Scientist: The target is a bacterial DUF3109 family protein: MNNRLIEIDNVIINKEIIETKFTCDLNKCKGACCTMESKYGAPLLEEEIEIIGKNLEIIKEFLPPEHIEAIDREGFWFQEHGEFMTRSLNDRACVFVVHENDIALCGIERAYKAGKIDFVKPVSCHLFPIRISNFGGPVLRYEKYEECLPALTKGKETSTTIIEFCREALARVFGSDWLAKFKKVTE

The starting design is an 87-residue minibinder: NNVSPEEKERLLKKIDKLMEELAKVMDELEKEKKVSPSEEKELDFALEFAMQTRINFKQGKMSKKKFLEKMKELAEVIEKYKKKLAQ

Predicted starting complex, target first:
Amino acid sequence: MNNRLIEIDNVIINKEIIETKFTCDLNKCKGACCTMESKYGAPLLEEEIEIIGKNLEIIKEFLPPEHIEAIDREGFWFQEHGEFMTRSLNDRACVFVVHENDIALCGIERAYKAGKIDFVKPVSCHLFPIRISNFGGPVLRYEKYEECLPALTKGKETSTTIIEFCREALARVFGSDWLAKFKKVTE
Amino acid sequence: NNVSPEEKERLLKKIDKLMEELAKVMDELEKEKKVSPSEEKELDFALEFAMQTRINFKQGKMSKKKFLEKMKELAEVIEKYKKKLAQ
């Protein structure tokens, strides 16, 4: 084995995930991960398209009129190069973004936190800043974004690891037993 | 797959040595600040592919021929970046 990777039950983990302190500081970043300039929104699993579709009318109650109109006109997802993604508005904001006090928030998550739906957000967004690469098996890596520099500072100040920040998403994807093994290896 | 346990262990040790060598090259390049962000990603992917190759071969999911092809590709990446380190 080498000094950069570990393996937990056939899941490869970049040690940068273990070593990095990170927790979101929305007052400073203003939700930049949801408003990065891009044609593309967030990656979607095929089953997430169905789940979001079933809840779409409820989710719209948490979206601004311009975003509702765009969803009604063009839908909320598209496929390119074999991947499913949310649409973006004006090549900048994910179609599900809503602003509150100048902070970009996820309208799906807002509906979830209001107790209106049972789906918190796409897995890709829930794992952020963890990305999964699948080159014959899952590889977890930390994805760096300059707009998230405040999260590194706050993570250091609070001693919050990426694992702690993403624990719910990691348990969602890999199970609580896997997460317990991972935490134990890092102790 | 007709690889003896002894040959399998020897081949697994060989790719382990290559992955250690790549990681050392990566450490040296970072220390000397000789790698761009895109090159850093290429090196990360190469190490991750090598680890996936090791896992698949250990589990009997990859032929010896395919494993040796992947080891050759890894060695080529190592040599490419050793040359960059020397410049």
């Amino acid at each position: 084995m080498n000094n950069r990777l570990i393996e937990i039950d056939n899941v490869i983990i970049n040690k940068e995930i273990i070593e990095t302190k990170f927790t979101c500081d929305l007052n400073k970043c203003k939700g930049a991960c949801c408003t990065m300039e891009s044609k593309y929104g967030a990656p979607l699993l095929e089953e997430e398209i169905e789940i979001i579709g079933k809840n779409l009318e409820i989710i719209k109650e948490f979206l601004p009129p311009e975003h509702i109109e765009a969803i009604d006109r063009e839908g909320f997802w598209f496929q390119e190069h074999g991947e499913f993604m949310t649409r973006s508005l004006n090549d900048r904001a994910c179609v599900f973004v809503v602003h509150e006090n100048d902070i970009a928030l996820c309208g799906i998550e807002r509906a979830y936190k209001a107790g209106k739906i049972d789906f918190v957000k796409p897995v890709s967004c829930h794992l952020f800043p963890i990305r999964i690469s699948n080159f014959g098996g899952p590889v977890l890596r930390y994805e760096k974004y300059e707009e998230c520099l405040p999260a590194l500072t706050k993570g250091k100040e609070t001693s919050t690891t990426i694992i702690e920040f993403c624990r719910e998403a990691l348990a969602r994807v890999f199970g609580s037993d896997w997460l317990a093994k991972f935490k134990k290896v890092t102790e | 797959n007709n690889v003896s346990p002894e040959e399998k262990e020897r081949l697994l040790k060989k790719i382990d040595k290559l992955m250690e060598e790549l990681a050392k090259v990566m450490d040296e390049l970072e220390k000397e600040k000789k790698v761009s962000p895109s090159e850093e990603k290429e090196l990360d992917f190469a190490l991750e592919f090598a680890m996936q190759t090791r896992i698949n071969f250990k589990q009997g999911k990859m032929s010896k021929k395919k494993f040796l092809e992947k080891m050759k590709e890894l060695a080529e990446v190592i040599e490419k970046y050793k040359k960059k380190l020397a410049q």

How does it sit?

Colleague: All structures and binding effects here come from computation, with nothing measured. Binder helix 2 lies across the target's strands and loops. Its L47, M51 and I55 cover a patch around target L5 and I12, while F45 and F49 meet target F135. Binder Q52 and Q59 hydrogen-bond to the target's G137 backbone and N10, respectively, and binder K41 and E48 pair with target E143 and R141. From helix 1, M26, D27 and E30 gather around target R4.

Scientist: Let's call the best design so far the template. What does F45Y do?

Colleague: It is predicted to be tolerated, without gain. The helix 2 ring still rests against target F135 and R141, and adds a hydrogen bond to R141. Binder E48 gains one to target N14, while binder L47 loses touch with target N2. The template keeps phenylalanine.

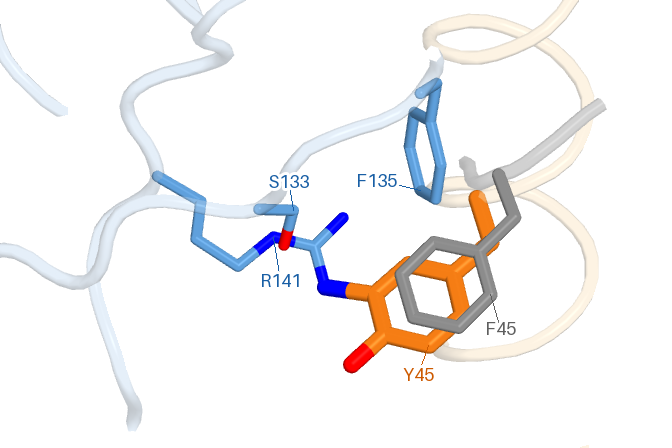
F45Y beside target S133, F135 and R141, with the old side chain gray, the new one orange and target residues blue. Throughout, dashed lines are the polar contacts of just the one model drawn; only those that persist from model to model count as bonds in the text.

Scientist: What about D16K with D27S?

Colleague: This helix 1 pair is predicted to diminish binding and is dropped. D16 only grazes target M1, but D27 hydrogen-bonds to target N3 and forms a salt bridge with R4. The variant cannot be placed reliably. Losing that charge pair is a plausible cause, though neither substitution is isolated.

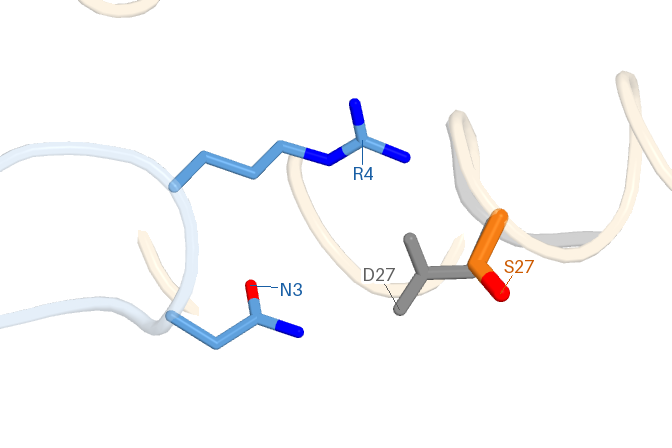
D27S near target N3 and R4, with the variant laid onto the template's pose.

Scientist: And D16E alone?

Colleague: Predicted binding hardly moves, so D16 stays. The longer acid keeps the charge and trades a glancing contact with target M1 for no lasting one. Binder M51 picks up target I6, without evident benefit.

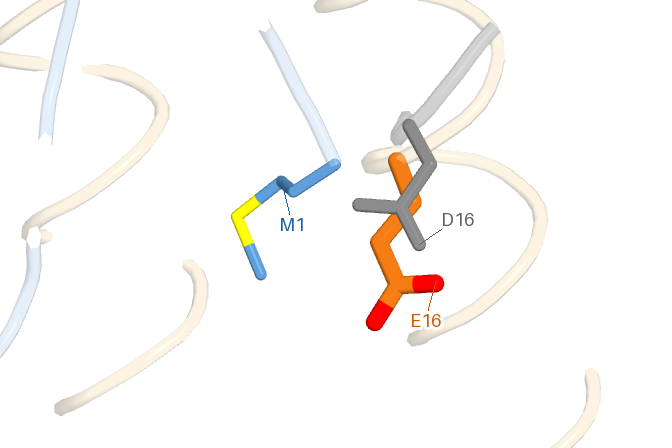
D16E near target M1.

Scientist: How do A23T and I55T fare?

Colleague: The calculation is indifferent, and the template stands. On helix 1, T23 turns a faint contact with target N2 into a hydrogen bond. On helix 2, T55 hydrogen-bonds to target E7 but gives up isoleucine's packing against target I12. Binder E48 and N56 also gain bonds to target N14 and the G136 backbone. The polar gains may merely offset lost nonpolar contact.

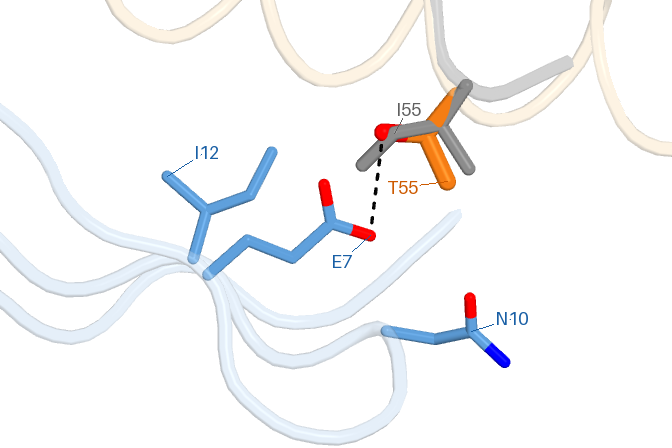
I55T beside target E7, N10 and I12.

Scientist: What happens with Q52M?

Colleague: The modelled interface improves, and this design becomes the template. In helix 2, Q52 lies against target I12, G136 and G137. Methionine forfeits the backbone hydrogen bond to G137, but keeps those neighbours and reaches F135 too. A flexible nonpolar chain probably suits the space between target I12 and F135. Binder E48 also bonds to target N14, and binder M51 reaches target I6.

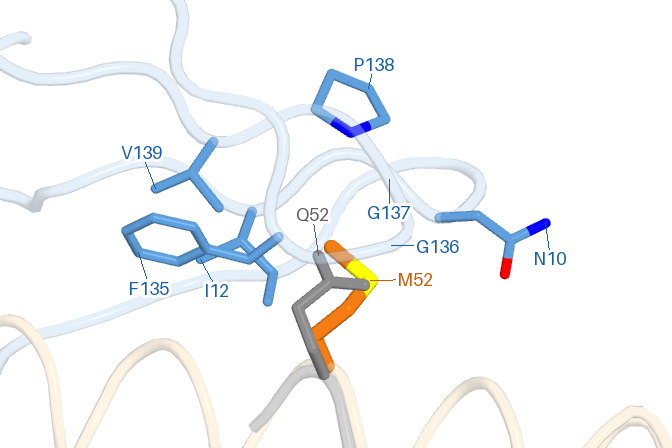
Q52M among target I12, F135, G136 and G137.

Scientist: And L47T with M52L?

Colleague: Together they are predicted to be severely damaging, and both are discarded. In the template, these helix 2 residues cover separate patches: L47 meets target N2, R4 and L5, and M52 spans target I12 and the F135 loop. The variant has no dependable pose. Threonine may be too short and polar, or branched leucine may fit poorly, but the effects cannot be separated.

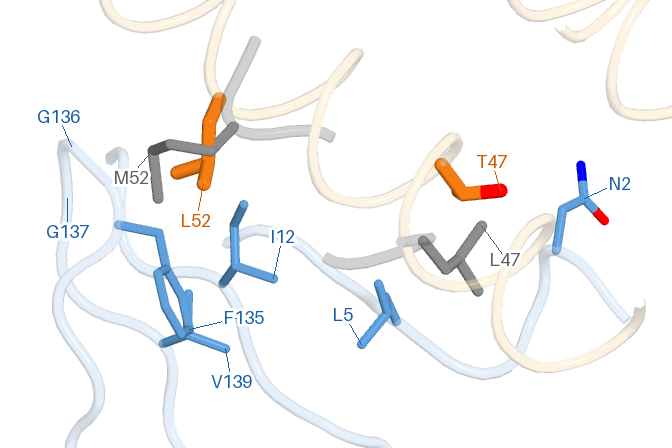
M52L and L47T with target N2, L5, I12 and F135.

Scientist: What comes of D44T and K58R?

Colleague: They are predicted to boost binding, and both enter the template. Neither original helix 2 residue holds a steady target contact, nor does T44. R58, however, forms a salt bridge with target E7 and a hydrogen bond to N10. Arginine's broad guanidinium group can serve several partners, which may explain the gain, although T44 could contribute.

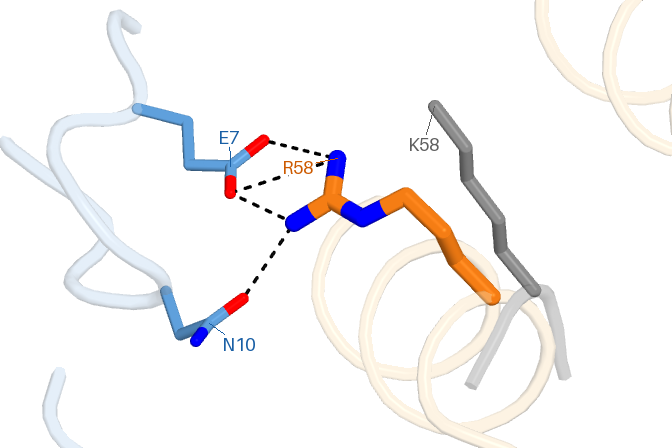
K58R beside target E7 and N10.

Scientist: How about E40S with Q59N?

Colleague: This design is favored by the calculation and takes over as template. Both sites are on helix 2. Position 40 has no stable target contact either way. By now Q59 only brushes target N10, whereas the shorter asparagine hydrogen-bonds to it. Its amide may be better placed, but removing the charge at 40 could matter too.

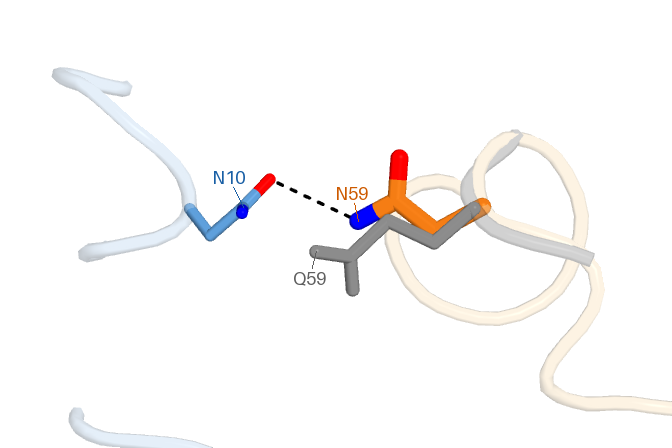
Q59N beside target N10.

Scientist: What do E20D and M62L do?

Colleague: They leave predicted binding about level and are not kept. On helix 1, E20 skims target M1, and D20 skims M1 and N2. Loop position 62 engages the target with neither side chain.

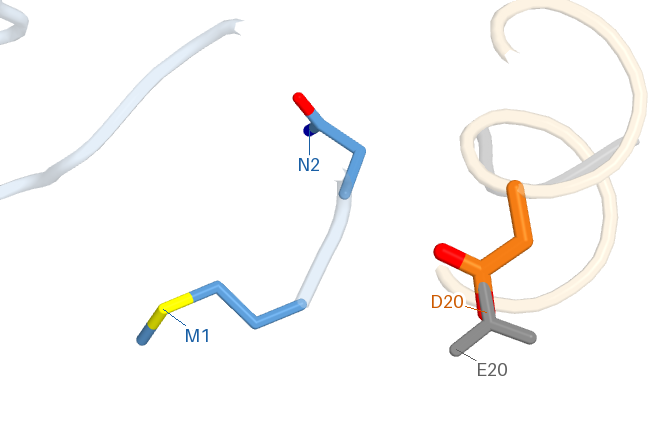
E20D near target M1 and N2.

Scientist: And F45Q with I55K?

Colleague: The modelled interface deteriorates sharply, so the template is retained. F45 lies against target F135 and R141, and I55 against target E7, N10 and I12; their replacements cannot be located with confidence. Losing an aromatic ring or putting a charge near target I12 could be costly. The earlier design containing T55 is tolerated, so polarity at 55 is not a sufficient explanation.

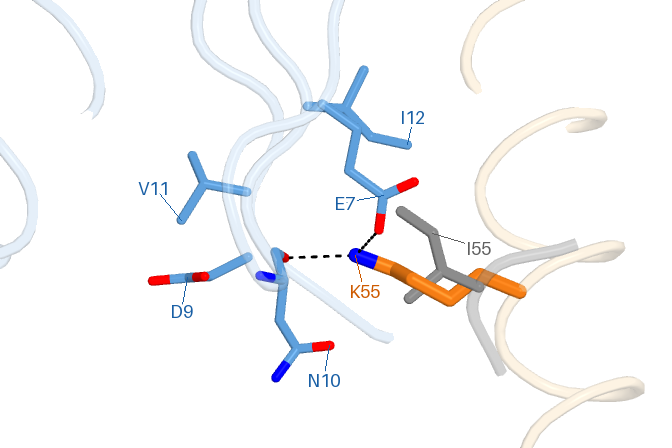
I55K with target E7, D9, N10, V11 and I12.

Scientist: What about L85A?

Colleague: The prediction is neutral, and L85 remains. This helix 3 position makes no sustained contact with the target before or after trimming.

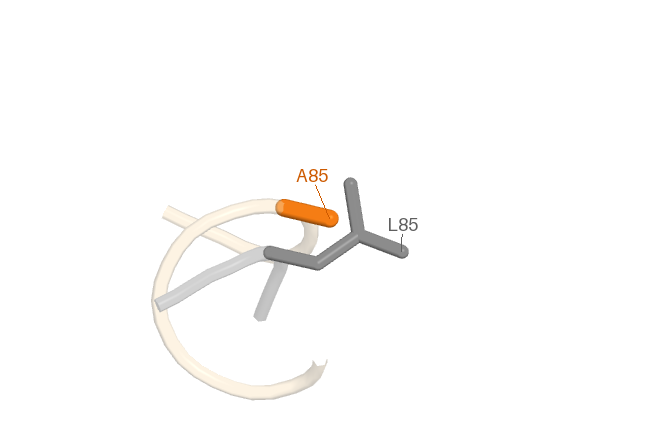
L85A, with no target residue close enough to draw.

Scientist: How does K33G with Y81W come out?

Colleague: The pair is predicted to be tolerated, but brings no advantage and is left behind. Neither loop position 33 nor helix 3 position 81 settles against the target in either design, which may be why such different side chains matter little.

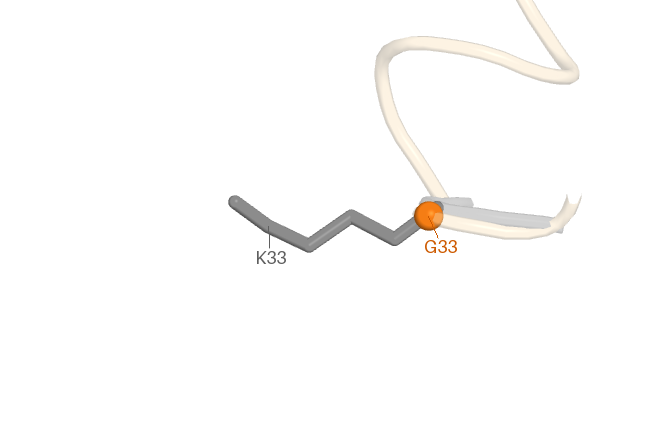
K33G, with no target residue within drawing range.

Scientist: And E9A?

Colleague: Computed binding is essentially unchanged, and the template stays. Glutamate at this helix 1 site has no regular target partner, and alanine finds none.

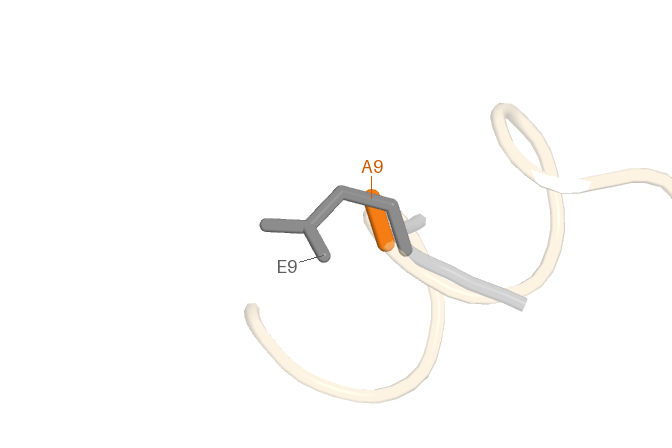
E9A, with no target residue near enough to show.

Scientist: What follows from F49K and I78V?

Colleague: The modelled interface holds about even, and neither is adopted. On helix 2, K49 still leans on target F135, presumably using its hydrocarbon stem in place of the ring. Position 78 on helix 3 remains without a steady target contact. Binder E48 loses its bond to target N14, and binder M52 its contact with target F135, at no clear net cost.

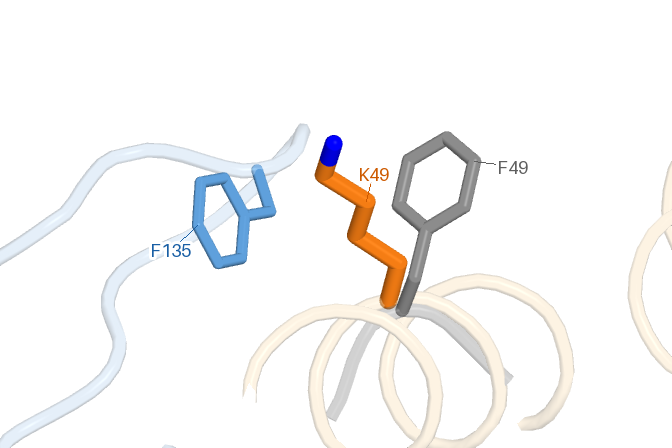
F49K beside target F135.

Scientist: And F49W with M51V?

Colleague: That design is strongly disfavored by the calculation and is set aside. W49 keeps the contact with target F135. Nearby on helix 2, M51 spreads across target M1, L5, I6, E7 and I12, while the shorter valine reaches only L5 and I12. Reduced coverage is the likely cause, though tryptophan's bulk may share the blame.

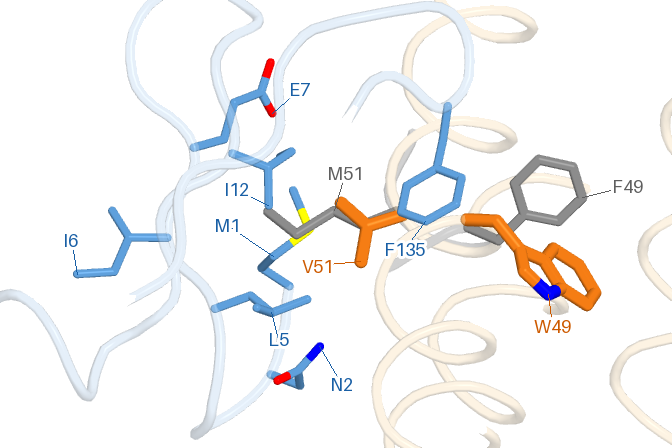
M51V and F49W with target M1, L5, I6, E7, I12 and F135.

Scientist: Which design is best overall?

Colleague: The one carrying E40S, D44T, Q52M, K58R and Q59N. It is predicted to bind far better than the start, with a confidently modelled interface.

Its sequence is: NNVSPEEKERLLKKIDKLMEELAKVMDELEKEKKVSPSESKELTFALEFAMMTRINFRNGKMSKKKFLEKMKELAEVIEKYKKKLAQ

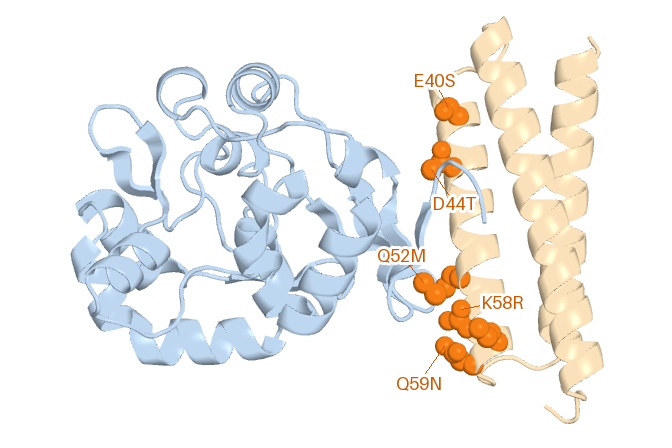
The whole final complex, with the target pale blue, the binder pale orange and side chains that differ from the start as orange spheres.

Scientist: So what does this target want from a binder?

Colleague: The predictions favor a helix with nonpolar side chains over target L5, I12 and F135: leucine at binder 47, long, flexible methionines at 51 and 52, isoleucine at 55, and phenylalanine or tyrosine at 45. Methionine at 52 has the cleanest support, since its predicted gain comes from a lone substitution. Position 49 appears able to accept lysine.

Around that core, they favor matched polar partners: binder D27 and E30 for target R4, binder E48 for target R141 and N14, binder N56 for the target G136 backbone, binder R58 for target E7 and N10, and binder N59 for N10 as well.

They disfavor designs that remove the acid at 27, shorten 47 and 52 together, shrink 51 while enlarging 49, or put glutamine at 45 with lysine at 55, though each warning rests on paired substitutions. Extra hydrogen bonds alone do not assure a predicted gain, so the calculations favor adding them while preserving the nonpolar packing.